The target is AaRS-interacting multifunctional protein 3 from Brachycera.

Target sequence: MCDVATVQKIANCLGVNPGKVQLNEEQVVTRTSGQKKSVAGFASILESLASESKSETAQNSRASREVEAQVYQWIEFSVLYVAPGSKDKYVSKQLLADFNKLFASKSYLVGHFITLADLAVYYAIYDLVKSLSPVDKEVYLNLSRWFDHLQNRADVHQGEPLLNFTTIYLHGWATGTHI

Starting binder sequence: GRRRRRYPKLTKAQFERFIKNFREFFESLLKKGKDEDLDEFFDAFRRALRALRKYGGDPFEIIRFLTQFFLAFLS

A model of the two together, with the target as the first chain:
Amino acid sequence: MCDVATVQKIANCLGVNPGKVQLNEEQVVTRTSGQKKSVAGFASILESLASESKSETAQNSRASREVEAQVYQWIEFSVLYVAPGSKDKYVSKQLLADFNKLFASKSYLVGHFITLADLAVYYAIYDLVKSLSPVDKEVYLNLSRWFDHLQNRADVHQGEPLLNFTTIYLHGWATGTHI
Amino acid sequence: GRRRRRYPKLTKAQFERFIKNFREFFESLLKKGKDEDLDEFFDAFRRALRALRKYGGDPFEIIRFLTQFFLAFLS
Repeated sequence: MCDVATVQKIANCLGVNPGKVQLNEEQVVTRTSGQKKSVAGFASILESLASESKSETAQNSRASREVEAQVYQWIEFSVLYVAPGSKDKYVSKQLLADFNKLFASKSYLVGHFITLADLAVYYAIYDLVKSLSPVDKEVYLNLSRWFDHLQNRADVHQGEPLLNFTTIYLHGWATGTHI
Repeated sequence: GRRRRRYPKLTKAQFERFIKNFREFFESLLKKGKDEDLDEFFDAFRRALRALRKYGGDPFEIIRFLTQFFLAFLS
């Protein structure tokens, strides 16, 4: 779910005051900051935060119009598919497989540097990745590598315990014959 | 029955909200000097995306399509 807490976590990543973040009557997240008009919608809020930020992630997210468009598309994908799909038994399996395939050839969702796209998807998929067994983390190796890479940043984990990605723990349990 | 094993299609409400949010984002990104053509652009964009949504599609391919459509207008 891309909600108030996620906006606040991403604001912390960007080193920006989240301002007043709340859900409106239509269950759409809104942000009000100082004297500015309120902004509605998760993607619009993240762009407003990035415009106020001097962080590496914000600068990367606004590096070019091409990058901005790609970042926006991934943020909307996180709202429409990743957050709700992570709670669905069958859609979550598709998400894991599709992201694992994507990260076979990419270190980040957009270009070669961390952006808001990575942050939006990271927090949207967090609970799903946390629910994975050590064996499943090994099955989805590329996704696991991407997630672990992000979580090791202090501005991303924000003091929460790191998820365990040591997959060697499970070797040696299989004893059967492979024919 | 048709098999639906990947992602569910966007609801009408999700689609309309996405179009509204995308237009607001696009307008905030661009300078205001081309306002006279924006309605026609977004009508064409809405029709293309509605066709993609109606006949189904991989959400990862939808992202690639939307990015290319958006960037074509910027060029």

Every structure and effect described here comes from a computed prediction of the interface, not from measurement.

## Step 1: N21R

Should N21R be adopted in the binder's first helix, the target is predicted to be held about equally tightly. Neither version settles into a reliable pose, so there are no contacts to compare. The starting design remains the template, the best design so far on which each step builds.

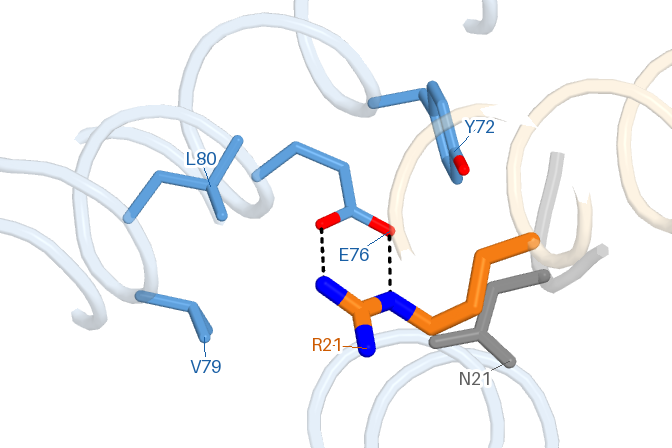
N21R is shown with the old side chain in gray, the new one in orange, and target Y72, E76, V79 and L80 in blue. Each close-up shows one of several predicted models, with close polar atoms joined by dashes; the discussion ignores those that don't recur across predictions.

## Step 2: Y7M

When Y7M is introduced into the template's opening loop, predicted binding declines. Methionine lacks tyrosine's ring and hydroxyl, but without a dependable pose the decline cannot be traced to a contact. Y7 stays.

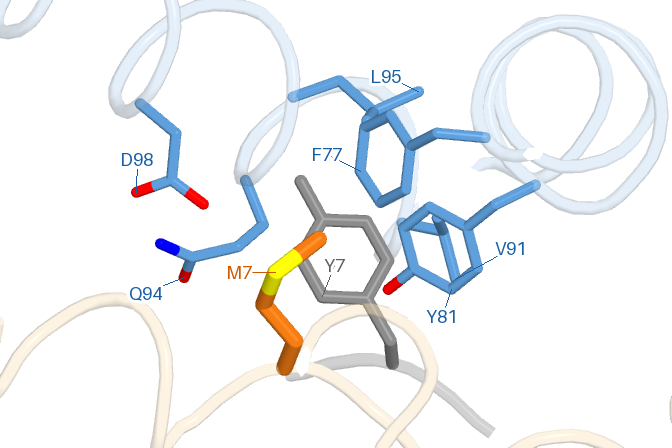
Y7M is shown with target Y81, V91, Q94, L95 and D98.

## Step 3: S28K

With S28K installed in the first helix, the design is expected to prove a superior binder. The serine version has no clear placement, whereas the lysine version docks with a salt bridge to target E47. A long, positive side chain reaching this acid plausibly helps fix the helix in place. S28K enters the template.

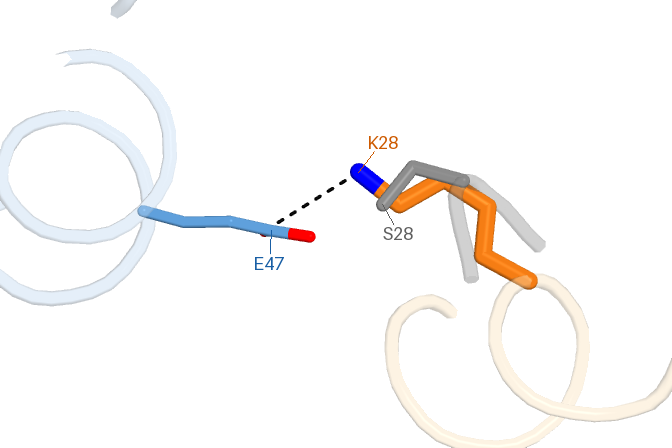
S28K is shown with target E47.

## Step 4: R5S

With R5S in the opening loop, the modelled binder appears to bind about as tightly. Arginine only grazes target Y90, V91 and Q94, and serine grazes Q94 alone, so there is probably little to lose. The template keeps R5.

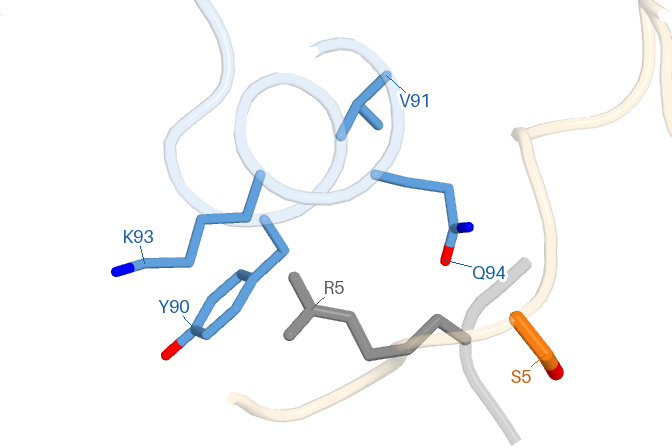
R5S is shown with target Y90, V91, K93 and Q94.

## Step 5: F25N, P59H and I63E

For F25N, P59H and I63E together, the computed verdict is a large loss. In the template, first-helix F25 rests against target E68, A69 and Y72. From the third helix, P59 meets target F77 and Y81, and I63 meets target Q73, W74 and F77. The variant has no reliable pose. Polar side chains probably suit these largely aromatic surfaces poorly, though no single replacement can be blamed. None is kept.

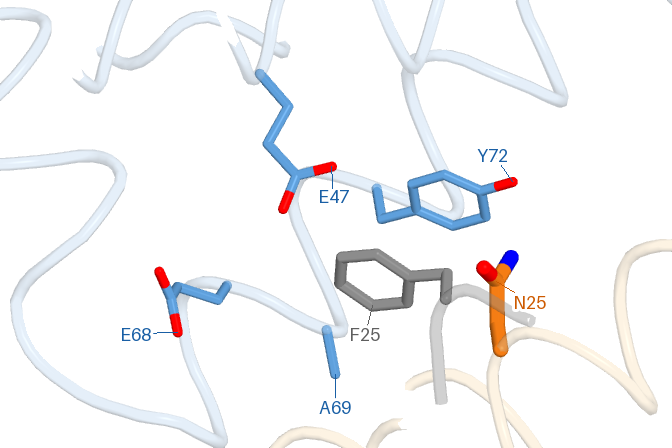
F25N is shown with target E47, E68, A69 and Y72, with the variant laid onto the template's pose.

## Step 6: R5K

Should R5K be adopted, the predicted hold on the target stays about the same. Lysine preserves the charge but makes no lasting contact, and binder F70 loses its packing against target Q73. Together with the serine result, this suggests that position 5 contributes little. The template is unchanged.

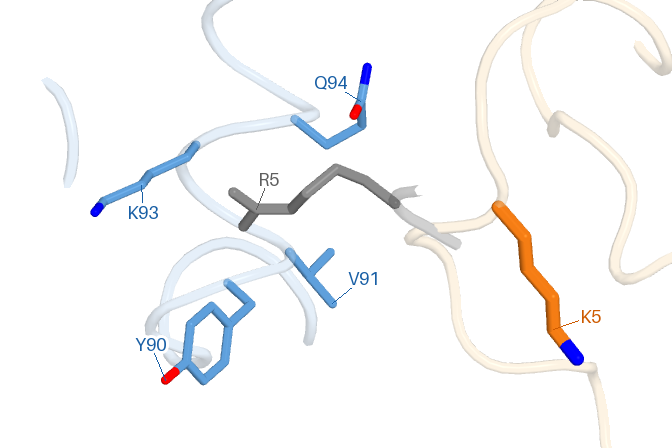
R5K is shown with target Y90, V91, K93 and Q94.

## Step 7: P8T, L10S and N21K

When P8T, L10S and N21K are introduced, predicted binding declines sharply. In the template, P8 brushes target Y81 and V91, L10 lies against target L80 and Y81, and the backbone of N21 hydrogen-bonds to target Y72. The variant's placement is uncertain. Losing the loop's hydrophobic leucine is a plausible cause, but it is not tested alone. All three are dropped.

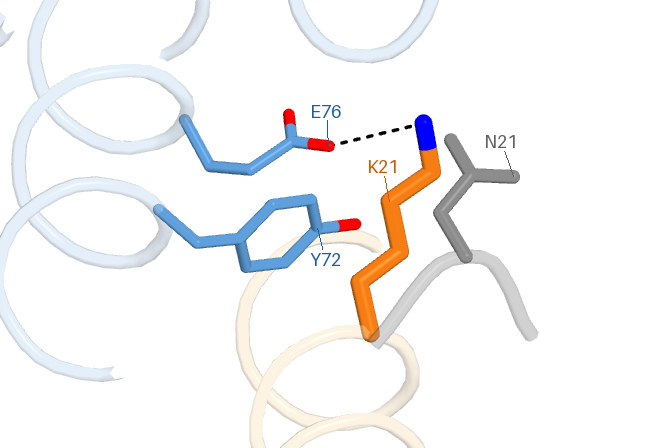
N21K is shown with target Y72 and E76.

## Step 8: P8W

With P8W installed in the opening loop, the design is expected to be an inferior binder. Proline's light touch on target Y81 and V91 disappears, and tryptophan finds no steady partner. Neighbouring binder Y7 also loses its packing against target Q94 and L95 and its hydrogen bond to D98. Proline's rigidity may therefore help position Y7. P8 stays.

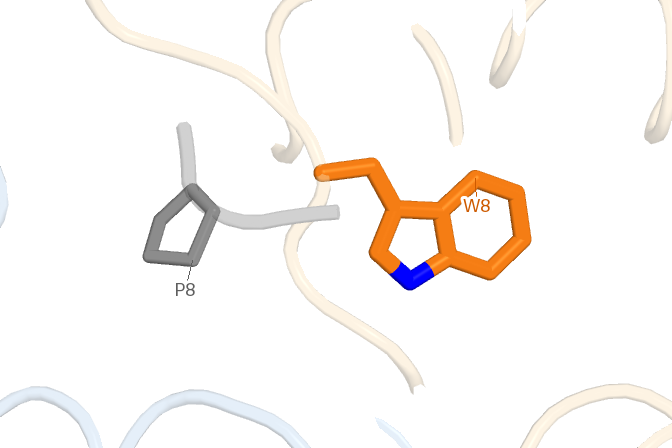
P8W is shown with the old binder laid onto the new pose and no target residue near enough to draw.

## Step 9: F18Y

With F18Y in the first helix, the modelled binder appears to bind more tightly. Tyrosine retains phenylalanine's packing against target E76 and L80 and adds a hydrogen bond to target Q73. The hydroxyl likely helps by reaching a polar partner without sacrificing the ring's fit. F18Y joins the template.

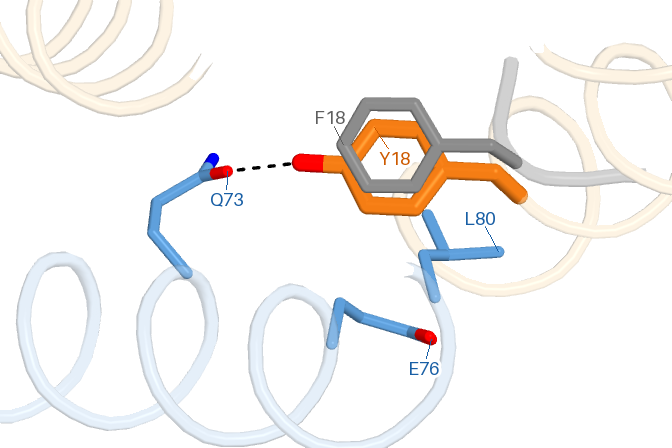
F18Y is shown with target Q73, E76 and L80.

## Step 10: F22L

For F22L in the first helix, the computed verdict is a loss. Leucine still lies against target Y72, but this position's backbone hydrogen bond to it disappears. Binder F26 gains contact with target A69, while binder I63 and F70 lose contact with target Q73 and A69, respectively. The aromatic ring may seat the helices better, and F22 stays.

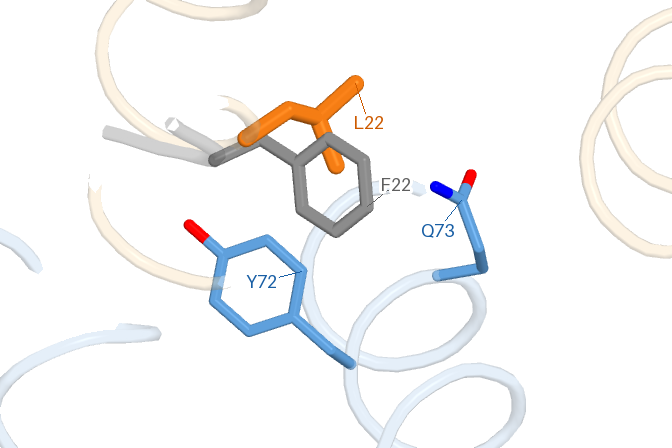
F22L is shown with target Y72 and Q73.

## Step 11: I63V

Should I63V be adopted in the third helix, the target is predicted to be held more weakly. Isoleucine contacts target Q73 and F77, and valine contacts both plus W74, so the contacts alone do not explain the decline. The smaller side chain may fill the space less completely. I63 stays.

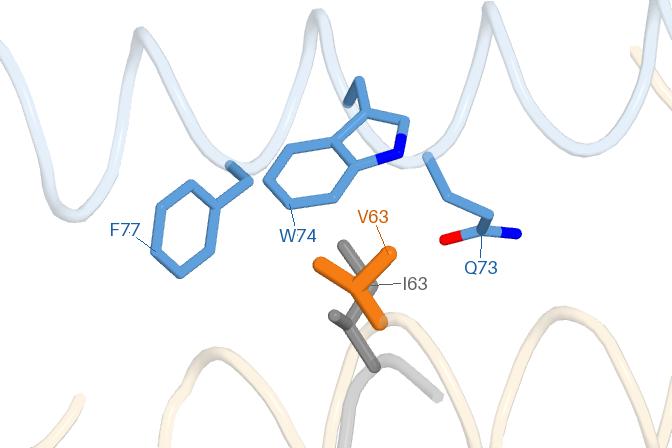
I63V is shown with target Q73, W74 and F77.

## Step 12: K28F

When K28F is introduced, predicted binding falls steeply. K28 only skims target E47 in the current template, yet with phenylalanine the binder has no dependable pose. Since lysine outperforms both serine and phenylalanine, a positive charge near this acid probably matters even without a close salt bridge. K28 is retained.

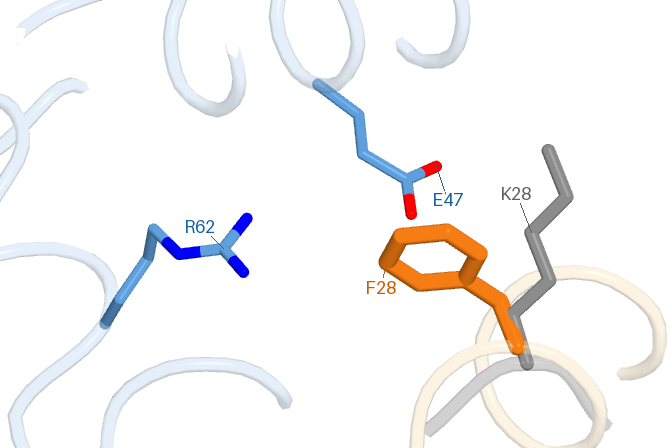
K28F is shown with target E47 and R62, with the variant laid onto the template's pose.

## Step 13: D58N

With D58N installed in the loop before the third helix, the design is expected to prove a superior binder. Aspartate places a negative charge close to target D98. Asparagine, similar in size but neutral, touches that residue lightly. Relief of repulsion is the likely benefit, and D58N enters the template.

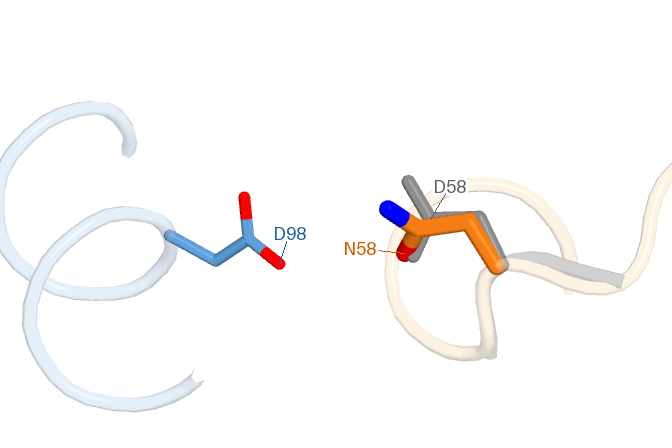
D58N is shown with target D98.

## Step 14: L10Q, N21V and I63W

With L10Q, N21V and I63W, the modelled binder appears to bind far less tightly. The template's L10 meets target L80 and Y81, its N21 backbone bonds to target Y72, and its I63 sits against target Q73, W74 and F77. The variant cannot be placed reliably. Glutamine may be too polar, valine unfavorable in a helix, or tryptophan too bulky, but this step cannot separate them. None is carried forward.

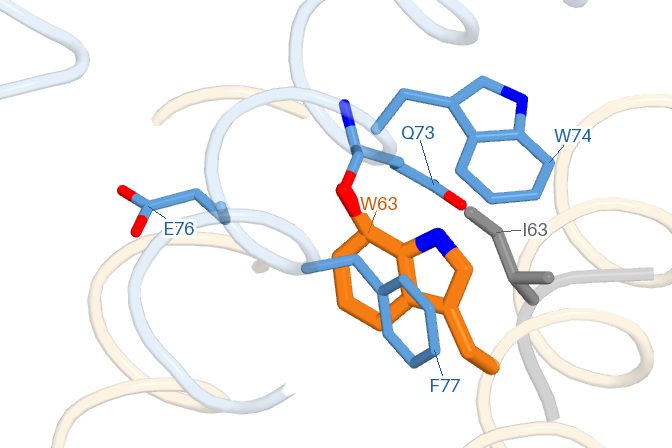
I63W is shown with target Q73, W74, E76 and F77.

## Step 15: Y7H

For Y7H, the computed verdict is a large loss. Binder Y7 lies against target Y81, V91, Q94, L95 and D98, hydrogen-bonding to D98 and to the backbone of Q94 and L95. With histidine, no clear pose remains. As methionine also does worse, the site seems to need tyrosine's combination of ring, reach and hydroxyl. Y7 stays.

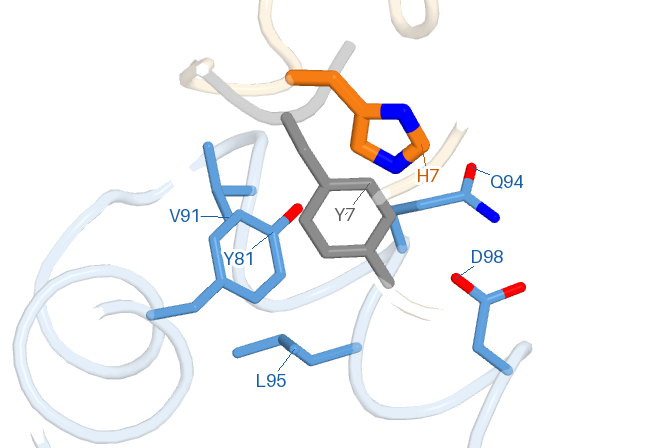
Y7H is shown with target Y81, V91, Q94, L95 and D98.

## Step 16: L74D

Should L74D be adopted at the end of the third helix, the target is predicted to be held far more weakly. Leucine rests against target R65 and E66. Aspartate instead forms a salt bridge with R65, while binder L66 and F70 gain contact with target Q73 and E66, respectively. These additions perhaps fail to repay the lost hydrophobic packing and the cost of an acid near target E66. L74 stays.

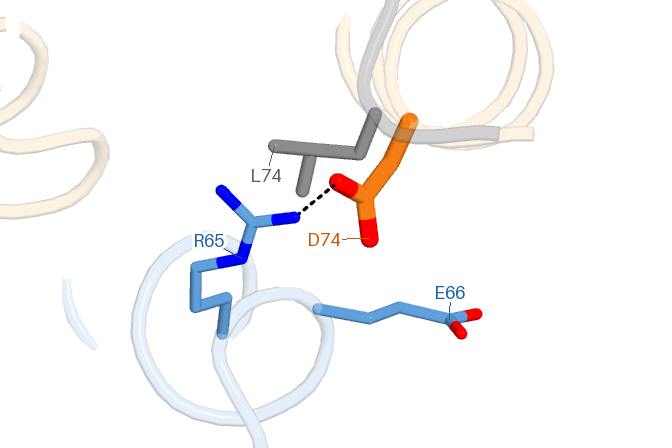
L74D is shown with target R65 and E66.

## Step 17: N21R, D37E and F70I

When N21R, D37E and F70I are introduced, predicted binding improves greatly. Binder position 21 keeps its backbone hydrogen bond to target Y72, and position 37, in the second helix, has no steady target contact before or after. In the third helix, position 70 shifts from target A69 to Q73, and binder L71 gains packing against target Q70. That helix may be better seated, but no replacement can take sole credit, and N21R was tested alone only on the starting design. All three are kept.

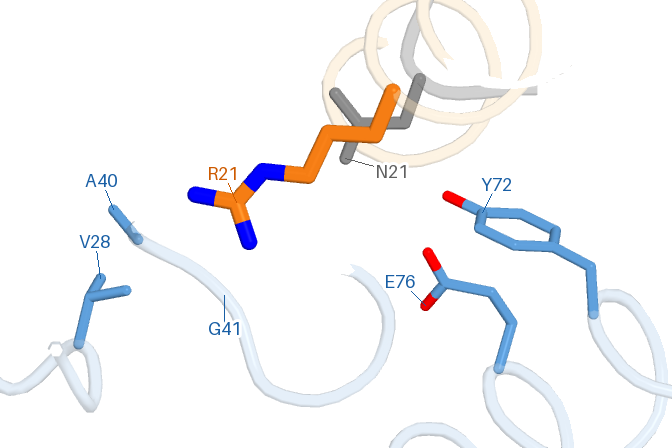
N21R is shown with target V28, A40, G41, Y72 and E76.

## What this target wants

The best design overall carries F18Y, N21R, S28K, D37E, D58N and F70I. It has a confidently modelled interface and is predicted to bind far better than the start.

Final binder sequence: GRRRRRYPKLTKAQFERYIKRFREFFEKLLKKGKDEELDEFFDAFRRALRALRKYGGNPFEIIRFLTQFILAFLS

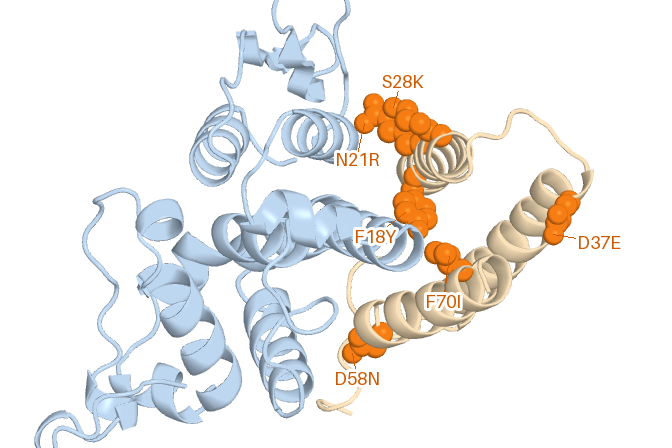
The whole final complex is shown with the target in pale blue, the binder in pale orange, and side chains that differ from the start as orange spheres.

The predictions favor hydrophobic packing along the target's helices. Binder L10 covers target L80 and Y81, while the rings of binder F22 and F25 meet target Y72. Binder P59, F60 and I63 gather around target F77, with F60 also reaching target W74, L95, F99 and L102. Binder I70, L71 and L74 extend the interface along the target from Q73 to R65.

Around this packing, the predictions favor well-matched polar groups on the binder: tyrosines at 7 and 18 that both pack and hydrogen-bond, lysine at 28 facing target E47, and neutral asparagine at 58, which hydrogen-bonds to target D98 in the final model. Binder position 5 tolerates serine or lysine.

They disfavor acids at binder positions 58 and 74, smaller side chains at 22 and 63, and swapping P8 or K28 for a bulky aromatic. They also disfavor methionine or histidine in place of Y7, and combinations that turn hydrophobic contact residues polar.